Target, a regulator protein from Actinomycetes: MSELEALKRVDALLDNVLPPPRVRAQLRLAAGLTQKDVADAVGVQRLAVVRWELGQSHPRRPHREVYAHLLQRLAERFPHAAEPRKRSADTGSDEGVG

Starting binder, a nanobody (VHH): EVQLQASGGGFVQPGGSLRLSCAASGSISSLGAVGWFRQAPGKEREFVSAIFVKKIDFSYYADSVKGRFTISRDNSKNTVYLQMNSLRAEDTATYYCAPTRIGDRGGGPDYWGQGTQVTVSS

A model of the two together, with the target as the first chain:
């Protein structure tokens, strides 16, 4: 395993506490929240949330814990939005075996 | 400009309760979320609890106060409350309320106001 691949794996493990970036956006939208609303709740600038949802940056302590908690509460209220969605053209066709 | 004022502190024995109020000079919905913060002498200011004051009912707590403190709001009074139960000596501090986004930035006493003193002592 190359050093770059090891660093990517560590970053992925740190992100396993949070849902994937696209699920974060799904939860926010299901709740009718803007990115600014989330930023205000977490205590960061709006641009930070924009970058987080694009996967361009990673939430750091102490904001990561608040963000994870918010997303957990949204997932409890909007469980349909907590599931990752396939980008394939055949929406919903992946439920079967294989 | 919406301003926030904390009140309701006092002296209480361990295990006791107090309710703090955070009164806004106008509509609190423009703030997004309101937080409670506290600072004991010689310690850094720390987060206590926050409540989302806009679209959905969402609140969250520092681990040290979960299960003992409850944050709430009364829209008709533009006020956020912190109900503090099962108080401990380590809860002794000056308590402040402020918008959560600004709470990460430092500021002088004018920014945080006077706060309200909570003293838990036997």
């Amino acid at each position: 395993m190359s050093e770059l691949e090891a660093l990517k794996r560590v970053d992925a493990l740190l992100d396993n506490v949070l849902p994937p970036p696209r699920v974060r956006a799904q939860l926010r939208l299901a709740a009718g929240l803007t990115q600014k609303d989330v930023a205000d709740a977490v205590g960061v600038q709006r641009l930070a949330v924009v970058r987080w949802e694009l996967g361009q940056s990673h939430p750091r302590r102490p904001h990561r814990e608040v963000y994870a908690h918010l997303l957990q509460r949204l997932a409890e209220r909007f469980p349909h939005a907590a599931e990752p969605r396939k980008r394939s053209a055949d929406t919903g066709s992946d439920e079967g075996v294989g | 400009e919406v301003q926030l004022q904390a009140s309701g502190g006092g002296f209480v024995q361990p295990g006791g309760s107090l309710r703090l109020s955070c009164a806004a000079s106008g509509s609190i919905s423009s703030l997004g979320a309101v937080g409670w913060f506290r600072q004991a002498p010689g310690k850094e200011r720390e987060f206590v609890s926050a409540i989302f004051v806009k679209k959905i009912d969402f609140s969250y707590y520092a681990d040290s106060v979960k299960g003992r403190f409850t944050i709430s709001r009364d829209n008709s009074k533009n006020t956020v409350y912190l109900q503090m139960n099962s108080l401990r000596a380590e809860d002794t501090a000056t308590y402040y309320c402020a918008p959560t986004r600004i709470g990460d930035r430092g500021g002088g006493p004018d920014y945080w106001g006077q706060g309200t003193q909570v003293t838990v002592s036997s």

The site is largely helical, running along target residues Ala31 to Gln45 and Pro62 to Phe78. The nanobody, numbered sequentially along its chain, approaches it with CDR2, CDR3 and nearby framework. All structures and binding outcomes here are computed, not measured. Each candidate is compared with the parent sequence, the best design up to that point.

## Candidate 1: F52L

The F52L variant is predicted to bind worse than the parent sequence. In CDR2, Phe52 rests against target Leu33, Asp37 and Ala41. Leucine keeps the hydrophobic character but yields no reliable pose, suggesting that the flat ring matters.

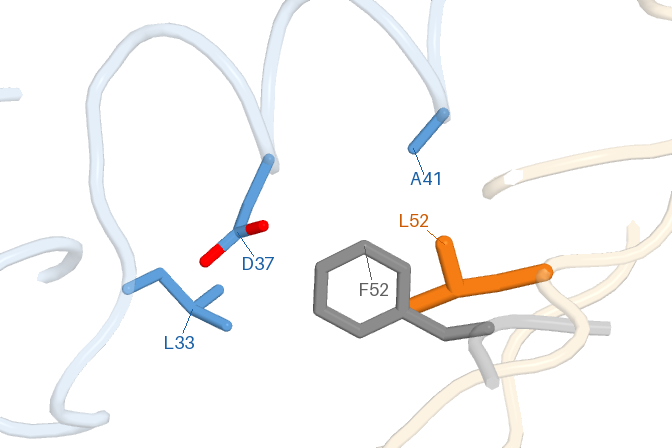
F52L beside target Leu33, Asp37 and Ala41, with the old side chain gray, the new one orange and target residues blue. The close-ups each come from a single predicted structure, whose polar contacts are dashed; the text goes by what most predictions agree on, which may be fewer bonds.

## Candidate 2: F52W

F52W is expected to weaken the complex. Tryptophan keeps an aromatic ring, yet the binder cannot be placed with confidence. The larger indole may not fit where phenylalanine does.

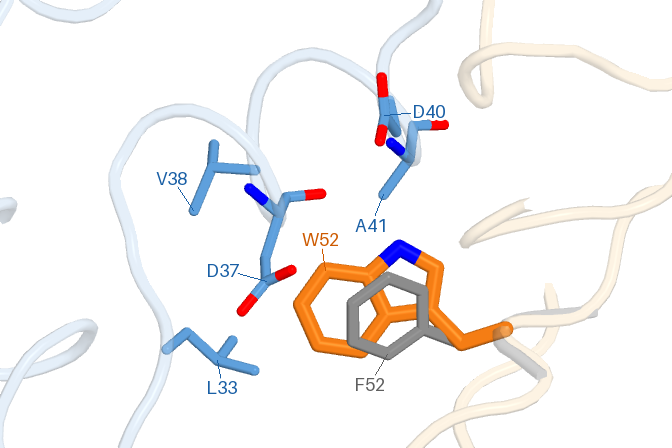
F52W, overlaid on the earlier pose, near target Leu33, Asp37, Val38 and Ala41.

## Candidate 3: F52R

The F52R variant is predicted to show weaker binding than the parent sequence. Arginine could in principle pair with target Asp37, but no dependable pose emerges. A flexible, charged chain probably suits Leu33 and Ala41 poorly.

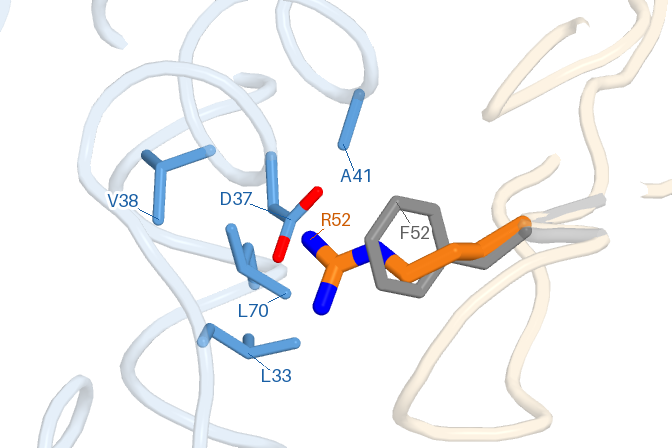
F52R, overlaid on the earlier pose, near target Leu33, Asp37, Ala41 and Leu70.

## Candidate 4: K54R

Introducing K54R sharply lowers predicted binding. Lys54 in CDR2 forms a salt bridge with target Asp37. Arginine preserves the charge, yet leaves the pose uncertain. Its broader guanidinium group may be awkward here, though the contacts do not settle the cause.

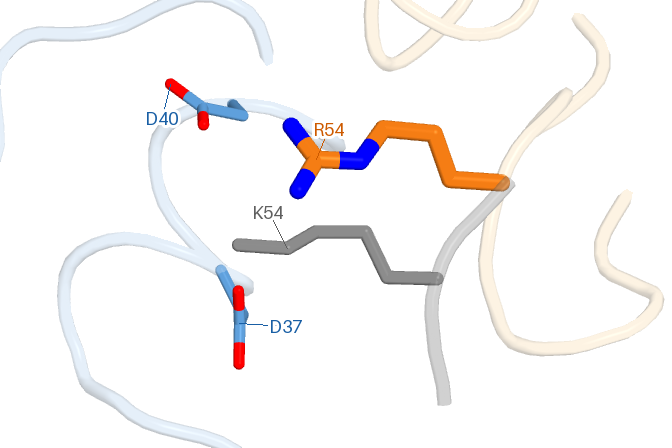
K54R beside target Asp37 and Asp40.

## Candidate 5: A33Y

For the A33Y variant, the modelled interface binds worse. The binder's Ala33, in CDR1, only grazes target Asp40 and Ala41. With tyrosine there is no convincing pose, so the gap is perhaps too narrow for a ring.

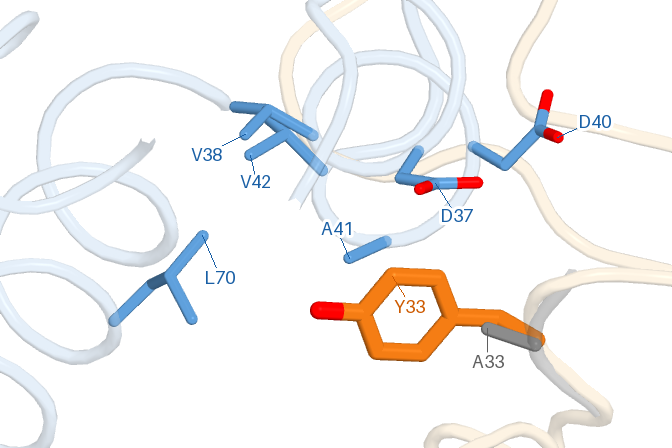
A33Y, overlaid on the earlier pose, near target Asp37, Asp40, Ala41 and Val42.

## Candidate 6: F58G

F58G is expected to weaken the complex severely. Phe58 in CDR2 lies against the target helix at His69, Leu70 and Arg73, and glycine leaves the binder without a settled position. Removing the side chain plausibly sacrifices packing and loosens the backbone.

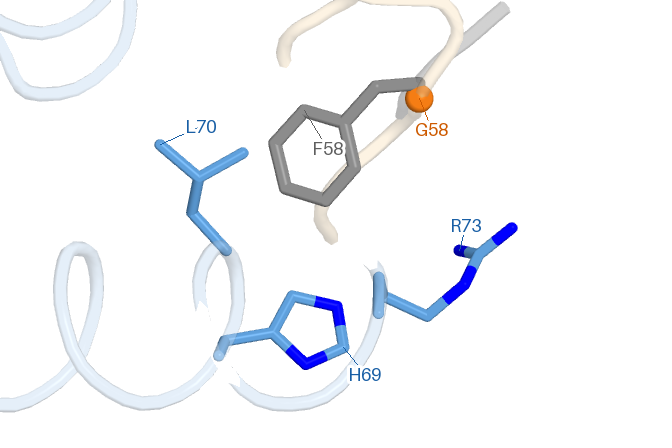
F58G, overlaid on the earlier pose, near target His69, Leu70 and Arg73.

## Candidate 7: F58V

The F58V variant is predicted to bind much more strongly, and it becomes the parent sequence. Valine gives up the ring's contacts with target His69, Leu70 and Arg73 and meets Leu74 instead.

The interface also shifts elsewhere. Framework Phe47 now reaches target Val66 and His69, and the binder's Lys55 lies against target Asp37. Phe52 loses contact with Asp37, while the salt bridges from binder Lys54 to Asp37 and from binder Arg101 to target Asp40 disappear. A compact hydrophobic side chain seems to let the binder settle more favorably, outweighing those lost ion pairs.

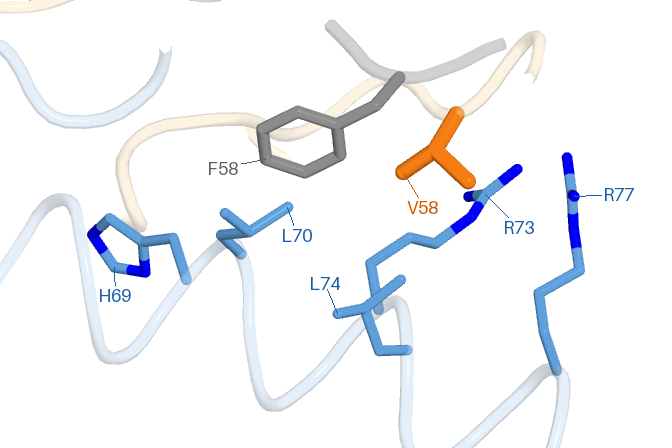
F58V beside target His69, Leu70, Arg73, Leu74 and Arg77.

## Candidate 8: D104E

Introducing D104E greatly reduces predicted binding. Asp104 in CDR3 touches target His63 and hydrogen-bonds to it. Glutamate carries the same charge one methylene farther out and gives no trustworthy pose, which suggests that side-chain length matters here.

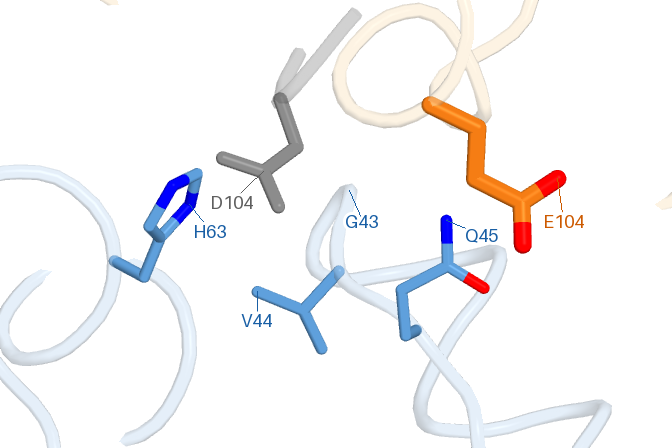
D104E, overlaid on the earlier pose, near target Gly43, Val44, Gln45 and His63.

## Candidate 9: R101Y

For the R101Y variant, predicted binding is far worse. Arg101 in CDR3 lies against target Asp40, and their backbones share a hydrogen bond. Tyrosine loses these contacts and merely brushes target Gly43, while the binder's Phe47 parts from target His69. Even without its salt bridge, arginine appears to help hold the loop against this acidic edge.

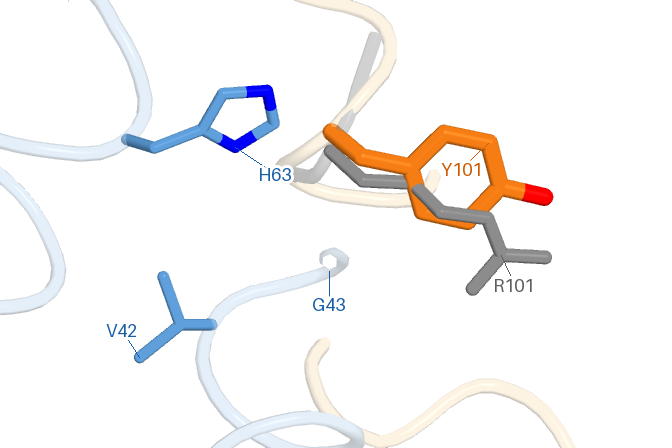
R101Y, with the old binder overlaid on the new pose, near target Val42, Gly43 and His63.

## Candidate 10: V53N

V53N is expected to weaken the complex greatly. Val53 in CDR2 makes no consistent target contact, yet asparagine leaves the pose unresolved. Contacts do not explain this; the valine may support the shape of the loop.

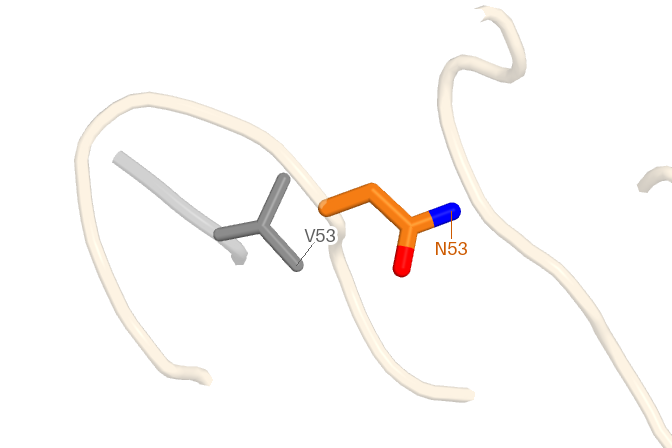
V53N, with no target residue close enough to be drawn.

## Candidate 11: G103F

The G103F variant is predicted to show stronger binding, and it becomes the parent sequence, retaining Val58. Gly103 in CDR3 has no lasting target contact, whereas phenylalanine nestles against target Pro62, His63 and Val66. Framework Tyr60 also gains packing against target Ala41. Proline, histidine and valine all offer good surfaces for an aromatic ring, so the gain probably comes from covering this patch.

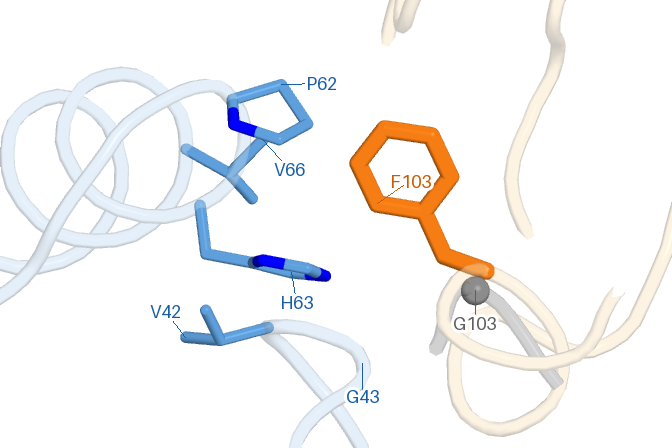
G103F beside target Val42, Gly43, Pro62, His63 and Val66.

## Candidate 12: V58F

Introducing V58F, which restores the original residue, lowers predicted binding steeply. Phenylalanine keeps valine's contact with target Leu74 and adds Leu70, Arg73 and Arg77, while the binder's Tyr60 also reaches Arg73. Nearby, binder Ile56 trades target Phe78 for Leu33, and binder Lys55 loses Leu33. The ring touches more of the helix but apparently displaces its CDR2 neighbors from a better arrangement.

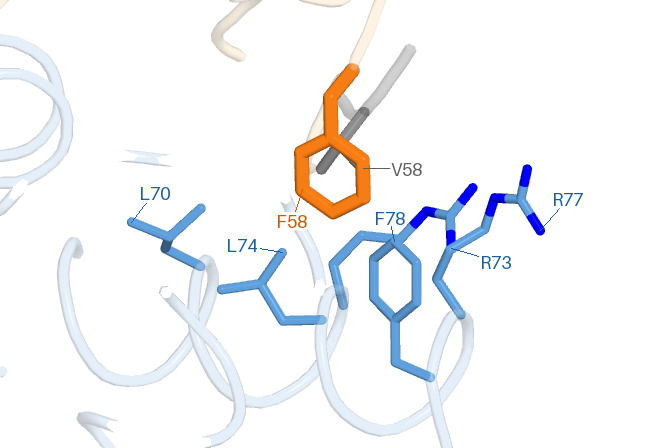
V58F beside target Leu70, Arg73, Leu74, Arg77 and Phe78.

## Candidate 13: D104Y

For the D104Y variant, the modelled interface binds far worse. In the current parent sequence, Asp104 rests on target Gly43, with a hydrogen bond between their backbones. Tyrosine keeps both interactions and also reaches target Val44 and Gln45, so lost contacts do not account for the result. Taken with the glutamate variant, it suggests a preference for a short acidic side chain.

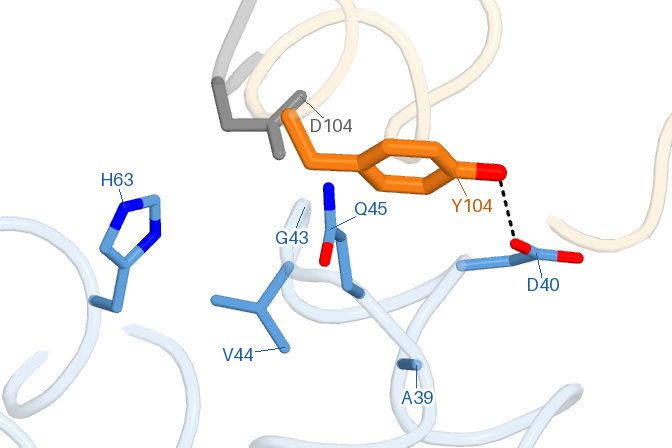
D104Y beside target Asp40, Gly43, Val44, Gln45 and His63.

## Candidate 14: V58R

V58R is expected to weaken the complex substantially. The hydrophobic contact between Val58 and target Leu74 gives way to an uncertain pose. Arginine is probably too long, and its charge may be repelled by target Arg73 and Arg77.

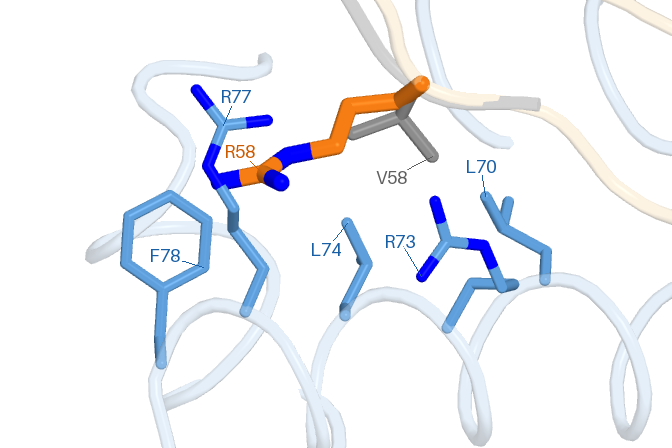
V58R, overlaid on the earlier pose, near target Leu70, Arg73, Leu74 and Arg77.

## Candidate 15: D57Y

The D57Y variant is expected to show weaker binding than the parent sequence. Asp57 in CDR2 hydrogen-bonds through its backbone to target Arg77, and tyrosine keeps this bond. However, binder Ile56 again moves from target Phe78 to Leu33, and binder Tyr60 loses target His69. The cost seems indirect, arising from a shift in neighboring residues.

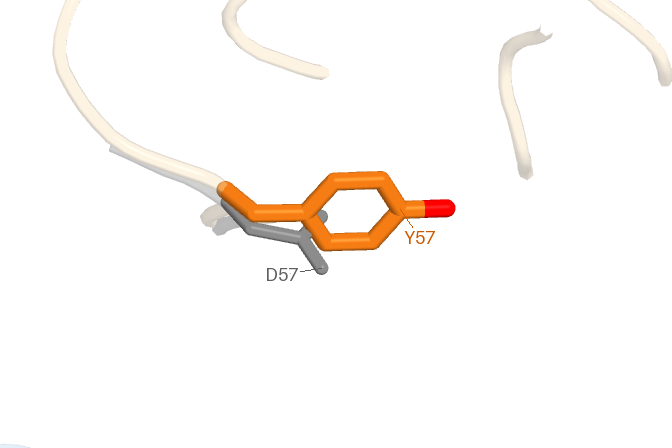
D57Y, with no target residue close enough to be drawn.

## Candidate 16: F52A

Introducing F52A lowers predicted binding drastically. Phe52 now sits among target Leu33, Ala41 and Leu70, and alanine gives no credible pose. A methyl group probably leaves this hydrophobic space unfilled, consistent with the earlier signs that it suits phenylalanine's size and shape.

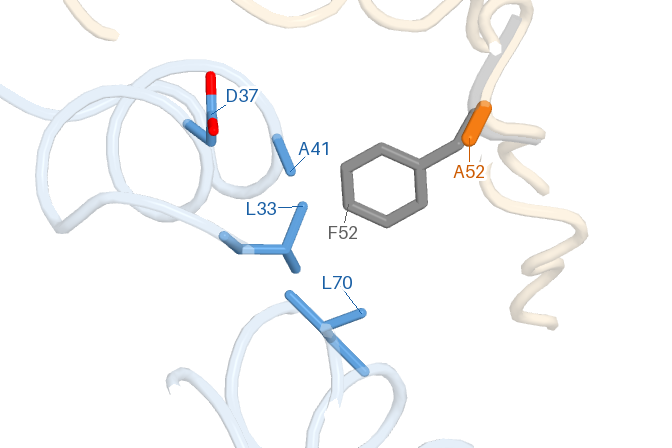
F52A, overlaid on the earlier pose, near target Leu33, Asp37, Ala41 and Leu70.

## The resulting design

The best design overall carries F58V and G103F. It is predicted to bind far better than the starting nanobody, and its interface is modelled with confidence.

Final sequence: EVQLQASGGGFVQPGGSLRLSCAASGSISSLGAVGWFRQAPGKEREFVSAIFVKKIDVSYYADSVKGRFTISRDNSKNTVYLQMNSLRAEDTATYYCAPTRIFDRGGGPDYWGQGTQVTVSS

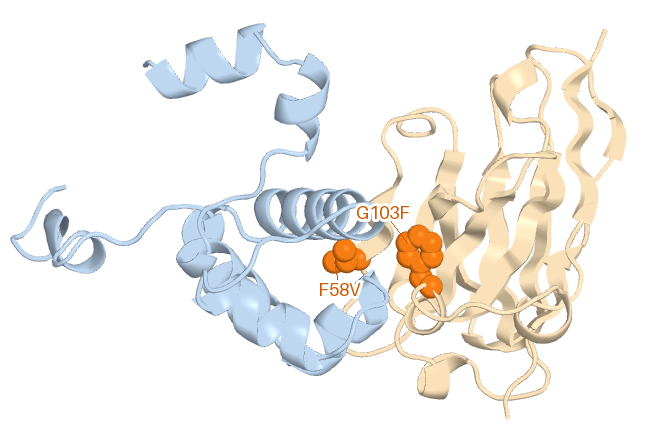
The whole final complex, with the target pale blue, the binder pale orange and the side chains that differ from the start as orange spheres.

## What the target asks of a binder

The predictions favor hydrophobic side chains of closely matched size: phenylalanine at binder position 52 against target Leu33, Ala41 and Leu70, valine at 58 against Leu74, and phenylalanine at 103 over Pro62, His63 and Val66. Around them, the binder's small Ala33 meets target Ala41, Ile56 meets Ala31 and Phe78, and framework Phe47 and Tyr60 cover Val66 and His69.

The favored polar contacts rely heavily on backbone atoms. Binder Asp57, Ser59 and Tyr61 use theirs to bond with target Arg77, Arg73 and His69, respectively, while binder Thr100, Arg101 and Asp104 bond to the target backbone at Asp40 and Gly43. Binder Lys55 supplies a salt bridge to target Asp37.

The predictions disfavor glycine, phenylalanine or arginine at 58, tyrosine at 33, 57, 101 or 104, asparagine at 53, and every tested replacement for Phe52. Even the charge-preserving K54R and D104E fare badly in the models. Added bulk is favored where it covers the open patch by target Pro62, but elsewhere touching more of the target does not ensure better predicted binding.